Mutations in a nanobody designed against an Asgard SCP2 domain-containing protein

The target was an SCP2 domain-containing protein from the Asgard group.

Target sequence: MSFKEKLEKTAKKVSMFSNLAGPLIGSILPIANSNVFFNIEDGTGCTMEIRDLNIEIKDGRVEPVSLELSGKETNFLDLINGDRSFASAWVNELVSVKGVKNNLLNALVIGMILSM

Starting nanobody, numbered sequentially along the chain: DVQLVESGGGLVQPGGSLRLSCAASGRTIIGDNMGWFRQAPGKAREFVVAINPFGITRDAVSLEGRFTISRDNAKNTVYLQINSLRPEDTAVYYCASFLPSFAGRIRDEEAYDYWGQGTLVTVSS

Structure prediction before any mutation:
């Protein structure tokens, strides 16, 4: 199963959780509306569109992109399979992150969602 | 603070099944990673299975899918279904929780902040 396919499954589960959690969701997922581009260095990239705590995955780069995560597909698979934490992947340069200056909280929450 | 209380342990025959419960109190666990660990006599505590807030599960590959975790957020409770029980499954089973973070791994015992007292499962030999 590809990273994009796993990310689509995760996005559905997060969206369902957001709809069921009601008022608690802001305390659990403090994430802003944004587009996050996954630059898969050895494959086709995809964009995570976050709108009112619902998440949709689209092929390719879909502007406006506020955060970009770059790495090989195996590194993204290690995250989404729970084999590596986001902090470890970032510190060891297995995944790089652009756009952190104005989006640190979103980057950390996205990293948490990917690797939890 | 959350308090976790395991129940459902006991003596079972090889090949049998058992369902353990972990009741949480003090706050809702809807946003927690929940895990089951076990400690056999004379051995280190080891990861069994866990579930995140979204319902995604992780298990120990060596246990061959015989252990299934589920959560019922309305009851603030987590369950462990153990199938095809073997004598080597004899252990104290612990429920544990932590709030997700970008650094904590759900498989790592060290990530878990809250622990139950454990419930003993004995599989006759």
């Amino acid at each position: 199963m590809s990273f994009k396919e796993k990310l689509e499954k995760t996005a559905k589960k997060v969206s369902m959780f957001s709809n069921l959690a009601g008022p608690l969701i802001g305390s659990i997922l403090p994430i802003a509306n944004s587009n996050v581009f996954f630059n898969i260095e050895d494959g086709t990239g995809c964009t995570m569109e976050i709108r009112d705590l619902n998440i949709e995955i689209k092929d390719g780069r879909v502007e406006p992109v506020s955060l970009e995560l770059s790495g090989k597909e195996t590194n993204f698979l290690d995250l989404i399979n729970g084999d590596r934490s986001f902090a470890s992947a970032w510190v060891n340069e297995l995944v790089s992150v652009k756009g952190v200056k104005n989006n640190l909280l979103n980057a950390l929450v996205i990293g948490m969602i990917l690797s939890m | 603070d959350v308090q976790l209380v395991e129940s459902g342990g006991g003596l079972v025959q090889p090949g049998g099944s058992l369902r353990l419960s972990c009741a949480a109190s003090g706050r809702t666990i809807i946003g927690d990673n929940m895990g089951w660990f076990r400690q056999a006599p004379g051995k280190a505590r080891e990861f069994v299975v866990a579930i995140n807030p979204f319902g995604i599960t992780r298990d120990a590959v060596s246990l061959e899918g015989r252990f299934t975790i589920s959560r019922d957020n309305a009851k603030n409770t987590v369950y462990l279904q153990i199938n095809s029980l073997r004598p080597e499954d004899t252990a104290v089973y612990y429920c544990a929780s932590f709030l997700p973070s970008f650094a904590g791994r759900i498989r790592d015992e060290e990530a878990y902040d809250y622990w139950g007292q454990g419930t003993l499962v004995t599989v006759s030999s």

All structures were modeled, and every statement about binding is a prediction from those models, not a measurement.

The first mutant, G31L in CDR1, ranked far lower than the starting design. The glycine had only grazed target I28, and with leucine the complex could not be modeled reliably. A larger side chain may have been hard to accommodate in this version of the binder, but no contacts were available to test that idea.

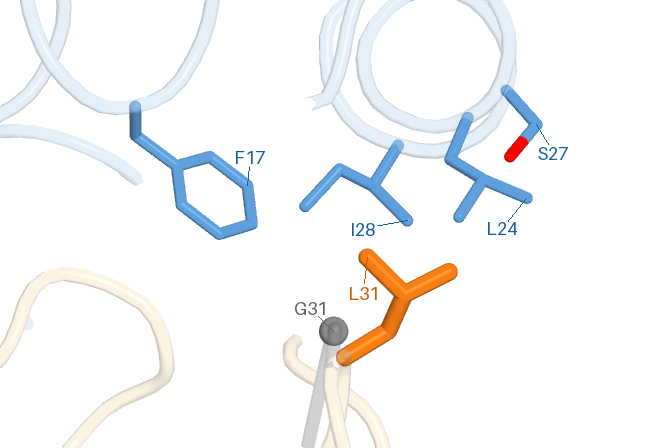
G31L near target F17, L24, S27 and I28, with the old side chain in gray, the new one in orange and target residues in blue. The close-ups each come from a single predicted structure, whose polar contacts are dashed; only those that persist from model to model count as bonds in the text.

The CDR2 combination P53L, F54R and I56P was strongly disfavored by the calculation and gave no dependable complex. P53 had rested against target F17 and M116, I56 against K13, and F54 among the hydrophobic side chains of V14, F17, L29, I113 and M116. Placing a charge in that patch was plausibly costly, and moving a proline could have reshaped the loop, although the individual effects were not separated.

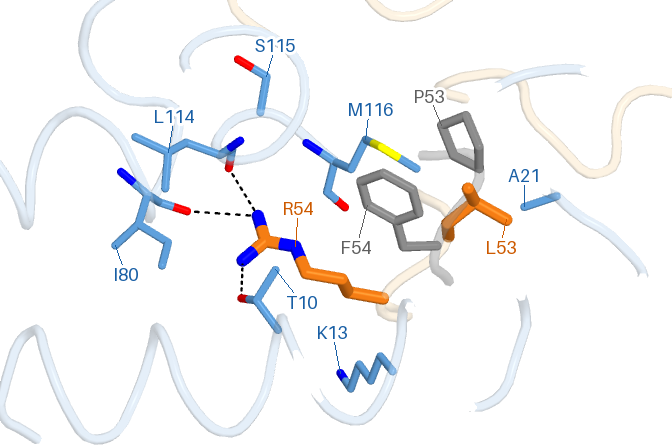
F54R and P53L, with target residues including K13, A21, I80 and M116.

Together, I30G in CDR1, R58K in CDR2 and A103N in CDR3 ranked far below the start, with no reliable placement on the target. I30 had touched target F17, R58 had hydrogen bonded to the backbone of I80 and M116, and A103 had lain at the margin of S85 and A87. Glycine removes a hydrophobic side chain and lysine offers less varied hydrogen bonding than arginine, but the loss could not be assigned to any one mutation.

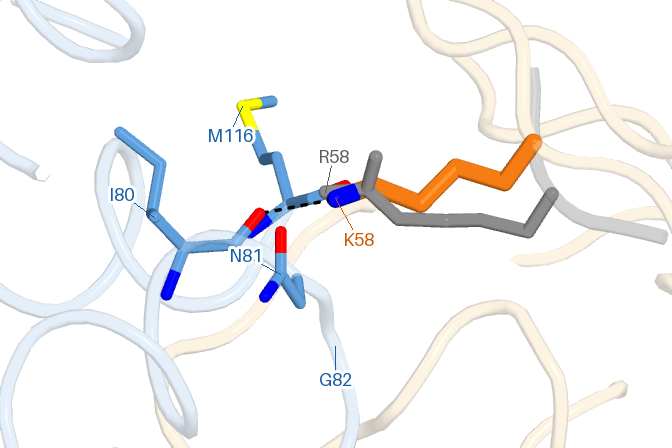
R58K beside target I80, N81, G82 and M116.

A mutant combining G31L with the CDR3 mutations A103L and R105T was favored by the calculation and became the running best. L31 now lay against target F17 and I28, and L103 made a backbone hydrogen bond to S85. R105 had bonded to the backbone of target D83 and stretched along D83, R84 and S85, whereas the shorter threonine bonded to the backbone of G82 and kept contact with R84. Binder R107 also gained contact with G82. Because G31L alone had fared badly, the CDR3 changes probably mattered, perhaps by reseating the loop.

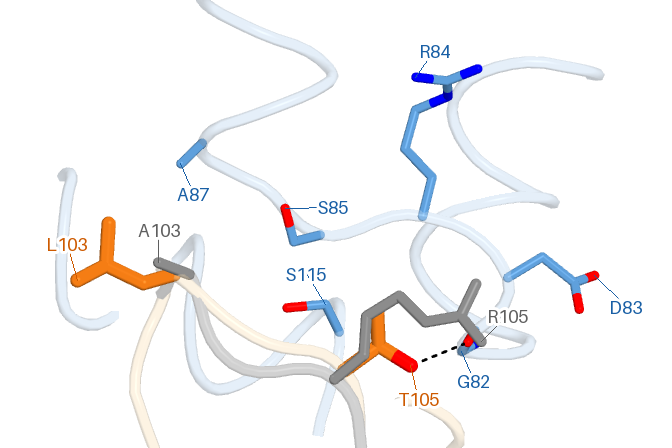
R105T and A103L, with target G82, D83, R84, S85 and A87.

On this new background, R107Q in CDR3 ranked much lower. The arginine had formed a salt bridge with target D83, hydrogen bonded to the backbone of N81 and touched G82. Glutamine can donate hydrogen bonds but is shorter and uncharged, and the mutant yielded no trustworthy complex, suggesting that polarity alone was insufficient here.

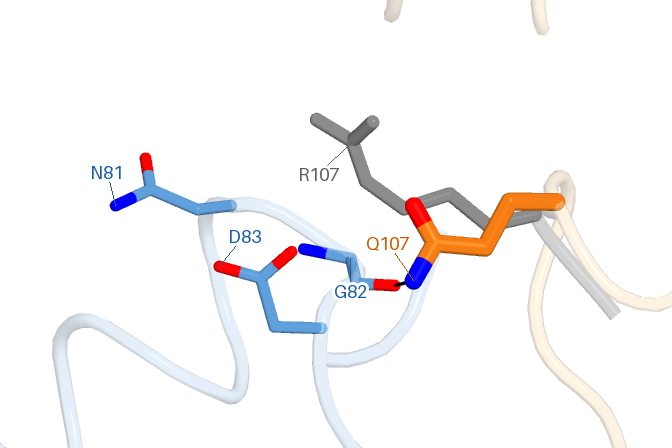
R107Q near target N81, G82 and D83.

L31F left the ranking essentially unchanged, and leucine was retained. Phenylalanine met the same target residues, F17 and I28, so the aromatic ring appeared to fit without adding anything useful.

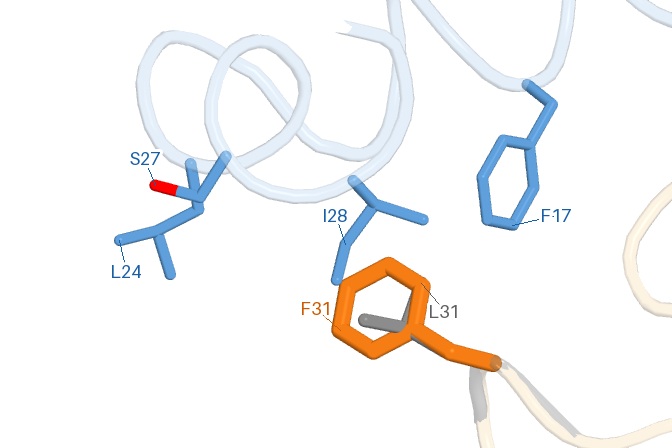
L31F with target F17, L24, S27 and I28.

The calculation strongly disfavored P100I in CDR3. Proline had contacted target M112 and M116, while isoleucine kept only M112. Binder P53 also lost M116, although F102 gained contact with target G111. Since both residues are nonpolar, the likely explanation was that proline's compact ring and constrained backbone suited this site.

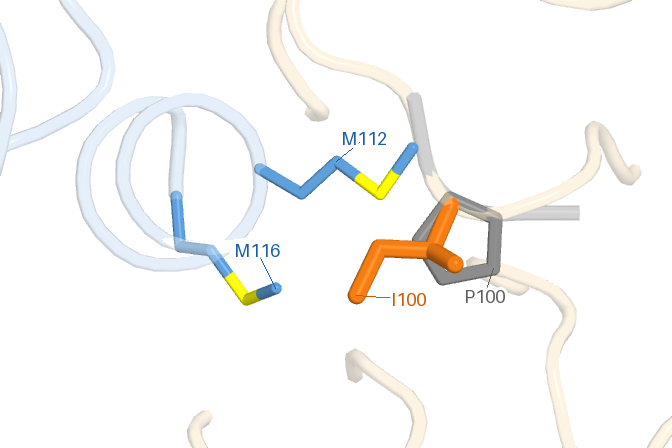
P100I beside target M112 and M116.

Reverting position 31 with L31G gave about the same rank as the running best, which kept its leucine. The contacts with target F17 and I28 disappeared at no evident cost. This indicated that the earlier gain came mainly from A103L, R105T or the two together.

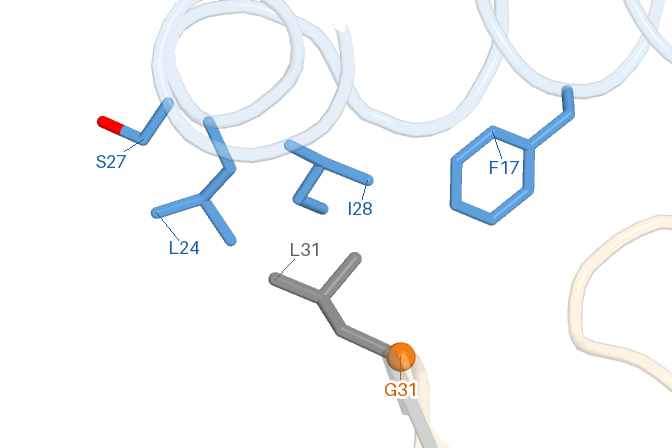
L31G near target F17, L24, S27 and I28.

R58H ranked higher and was carried forward. In the running best, the arginine had hydrogen bonded to the backbone of target I80, N81 and M116 and lain against N81. Histidine gave up the I80 bond, kept the others and added close contact with M116. A compact ring may have served these backbone groups more snugly than a long, flexible, charged side chain.

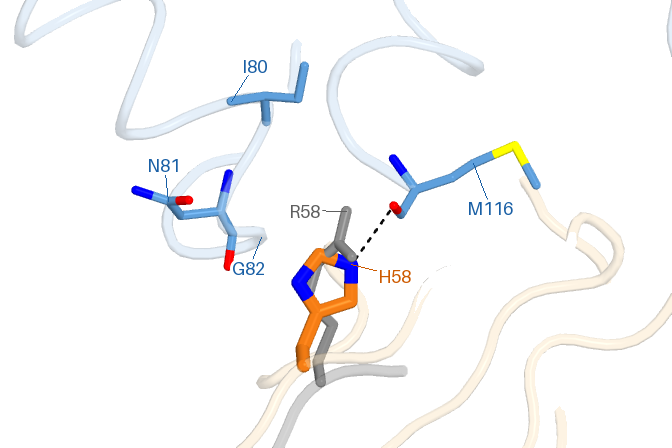
R58H with target I80, N81, G82 and M116.

With histidine in place, L31N was disfavored. Asparagine made no lasting contact where leucine had met target F17 and I28, while binder P53 lost F17 and H58 lost its packing against M116. Glycine had been tolerated here, so the missing leucine contacts were unlikely to be the whole cause. A polar amide beside a hydrophobic surface may have disturbed the neighboring CDR2 contacts.

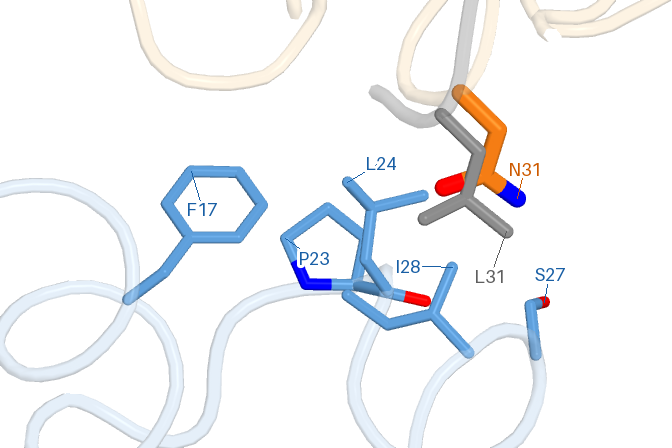
L31N near target F17, P23, L24, S27 and I28.

The R107S mutant fell far below the running best. Serine hydrogen bonded to the backbone of target G82, but the D83 salt bridge and the bond to N81 were gone. Binder T105 exchanged its G82 bond for one to the backbone of S85 and settled against D83 and R84. These new contacts apparently could not replace the reach and charge of arginine.

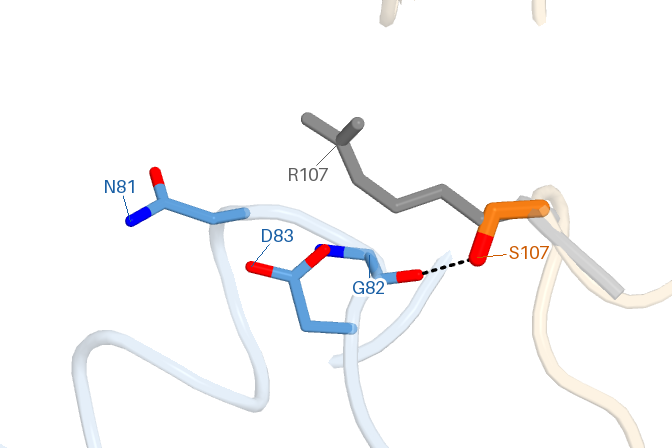
R107S beside target N81, G82 and D83.

Shortening a CDR2 side chain with I56V lowered the rank. Isoleucine had reached both T10 and K13 on a target helix, whereas valine reached only K13. The additional methylene group probably provided useful packing at this edge of the interface.

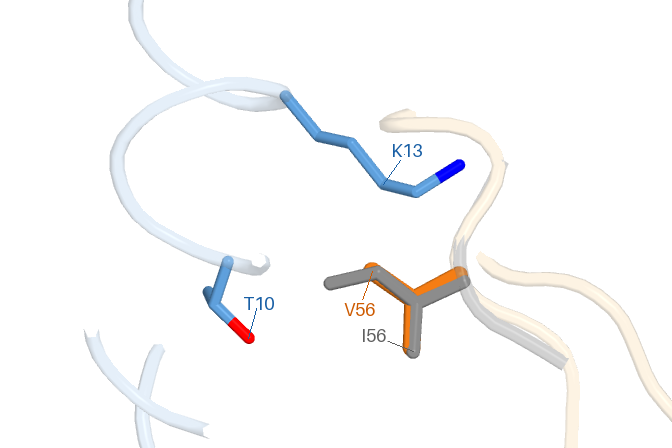
I56V with target T10 and K13.

N33Y in CDR1 was heavily disfavored, and its complex could not be predicted with confidence. The asparagine had made only marginal contact with target M116. Tyrosine may have crowded the space around that methionine, which binder N52, P53, F54, H58 and P100 already contacted.

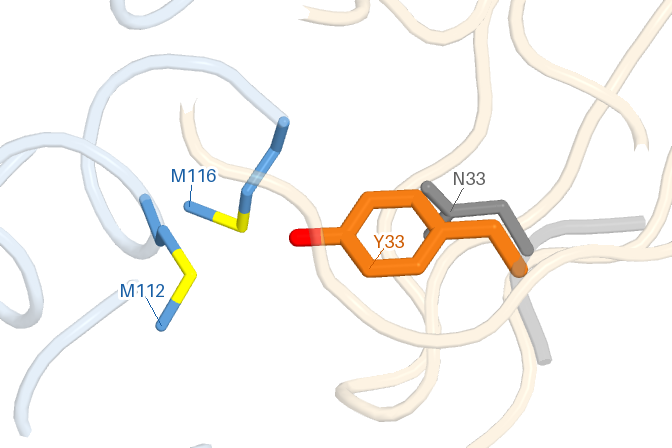
N33Y near target M112 and M116.

The triple mutant L31G, G55A and R107E also ranked far lower and produced no credible complex. L31 had contacted target F17 and I28, and G55 in CDR2 had only brushed K13. Glutamate at 107 replaced the salt-bridge partner of target D83 with a like charge. That was the most plausible cause, given the earlier results at positions 31 and 107, but a contribution from G55A could not be excluded.

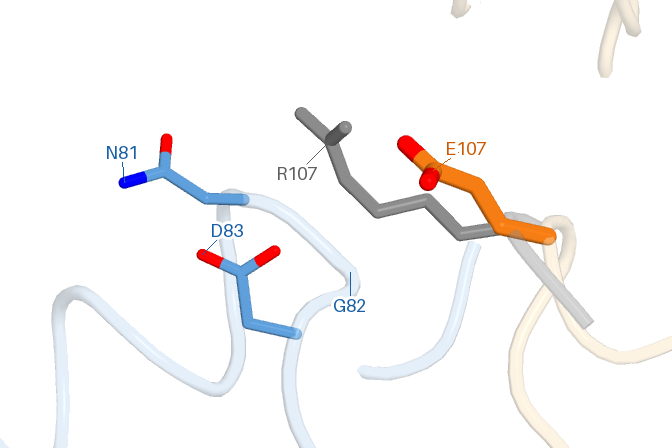
R107E with target N81, G82 and D83.

P100I, now tested in the presence of H58, was again strongly disfavored. Proline had contacted target I28, M112 and M116. Isoleucine retained the methionines but not I28, and binder P53 lost both F17 and M116. The separation of P53 from M116 on both backgrounds suggested that P100 helped the neighboring loops sit correctly on the target.

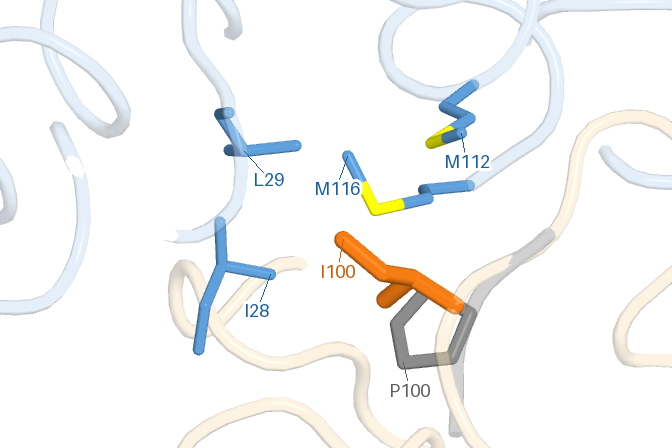
P100I among target I28, L29, M112 and M116.

A large drop in rank followed R107A. Alanine only skimmed target G82 and offered neither the D83 salt bridge nor the N81 hydrogen bond. Binder F102 also lost its backbone hydrogen bond with target F86, consistent with the arginine anchoring a wider stretch of CDR3.

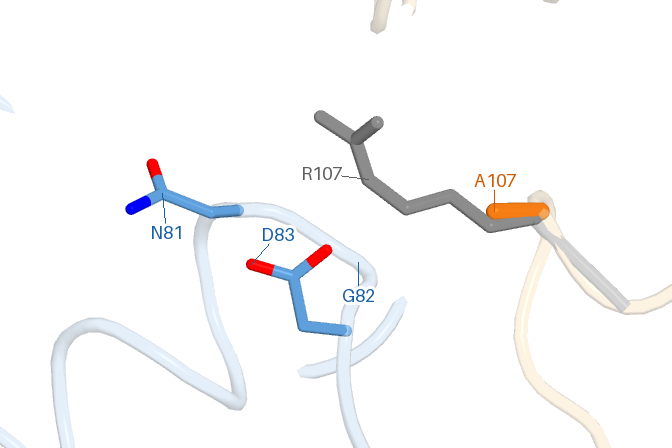
R107A near target N81, G82 and D83.

S101Y in CDR3 ranked below the running best. Like serine, tyrosine hardly engaged target M112. Binder T105 and I106 gained contact with target D83 and G82, respectively, but F102 lost both its backbone bond and its packing with F86, and H58 lost its packing against M116. The bulky ring seemed to shift the loop without making a useful contact of its own.

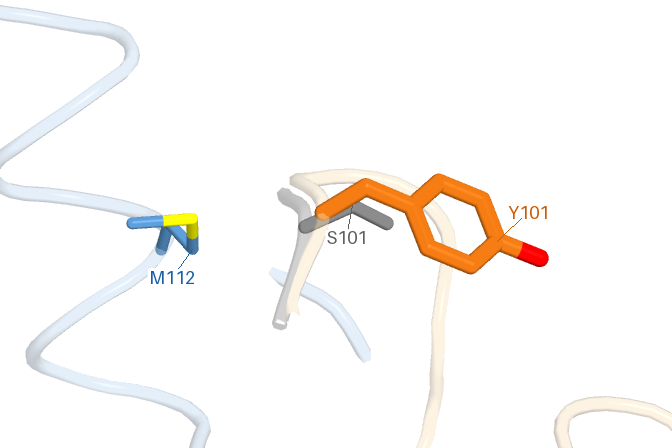
S101Y beside target M112.

F102I in CDR3 was favored by the calculation and became the running best. Isoleucine preserved the backbone-to-backbone hydrogen bonds with target F86 and A87 and the packing against F86, A87, L108 and M112, and it added G111. Binder T105 gained contact with D83 and moved its hydrogen bond from the backbone of G82 to that of S85, while L103 lost its bond to S85 and P53 lost F17. The branched aliphatic side chain may have fitted this hydrophobic site more closely than the flat ring, although the surrounding shifts left the source of the gain uncertain.

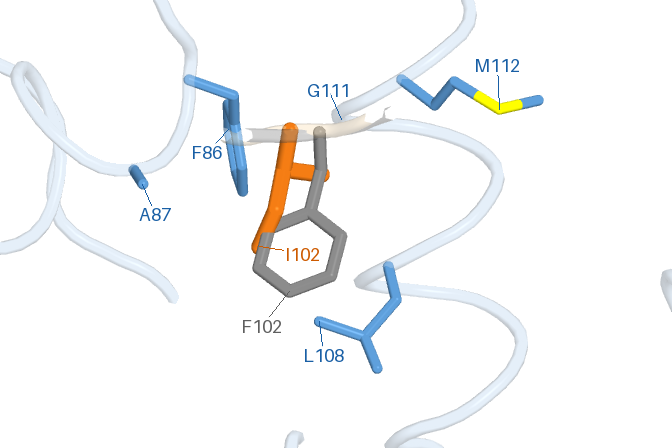
F102I with target F86, A87, L108, G111 and M112.

This mutant was the best design overall. It carried G31L, R58H, F102I, A103L and R105T, ranked far higher than the start and had a confidently predicted interface.

Final sequence: DVQLVESGGGLVQPGGSLRLSCAASGRTIILDNMGWFRQAPGKAREFVVAINPFGITHDAVSLEGRFTISRDNAKNTVYLQINSLRPEDTAVYYCASFLPSILGTIRDEEAYDYWGQGTLVTVSS

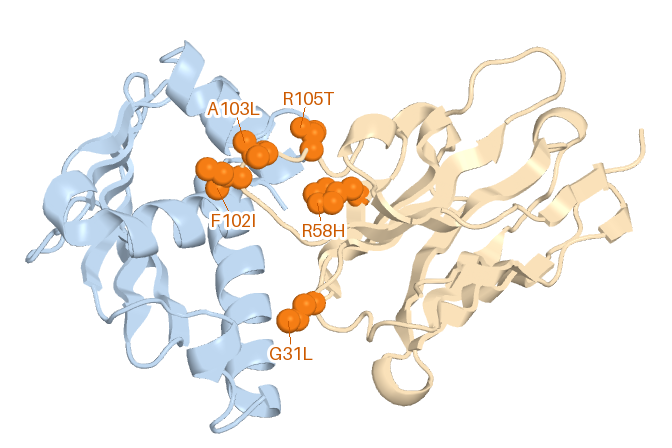
The final complex, with the target in pale blue, the binder in pale orange and the side chains that differ from the start as orange spheres.

Overall, the predictions favored a binder that covered the target's hydrophobic helical surface and formed polar contacts with the adjoining stretch from N81 to A87. Binder F54 occupied the patch around target V14, F17, L29, I113 and M116, although it was never mutated alone, and isoleucine was preferred to valine at 56, beside T10 and K13. Proline was preferred at 100, against target M112 and M116, and isoleucine at 102, with its backbone bonded to F86 and A87. On the polar side, the predictions favored histidine at 58, bonding to the backbone of target N81 and M116, and arginine at 107, paired with D83. L103 and T105 were favored as a pair.

Binder position 31 accepted leucine, phenylalanine or glycine once that pair was present, but asparagine there was disfavored. The predictions also argued against tyrosine at the marginal positions 33 and 101, against exchanging P100 for isoleucine, and against every tested replacement of R107.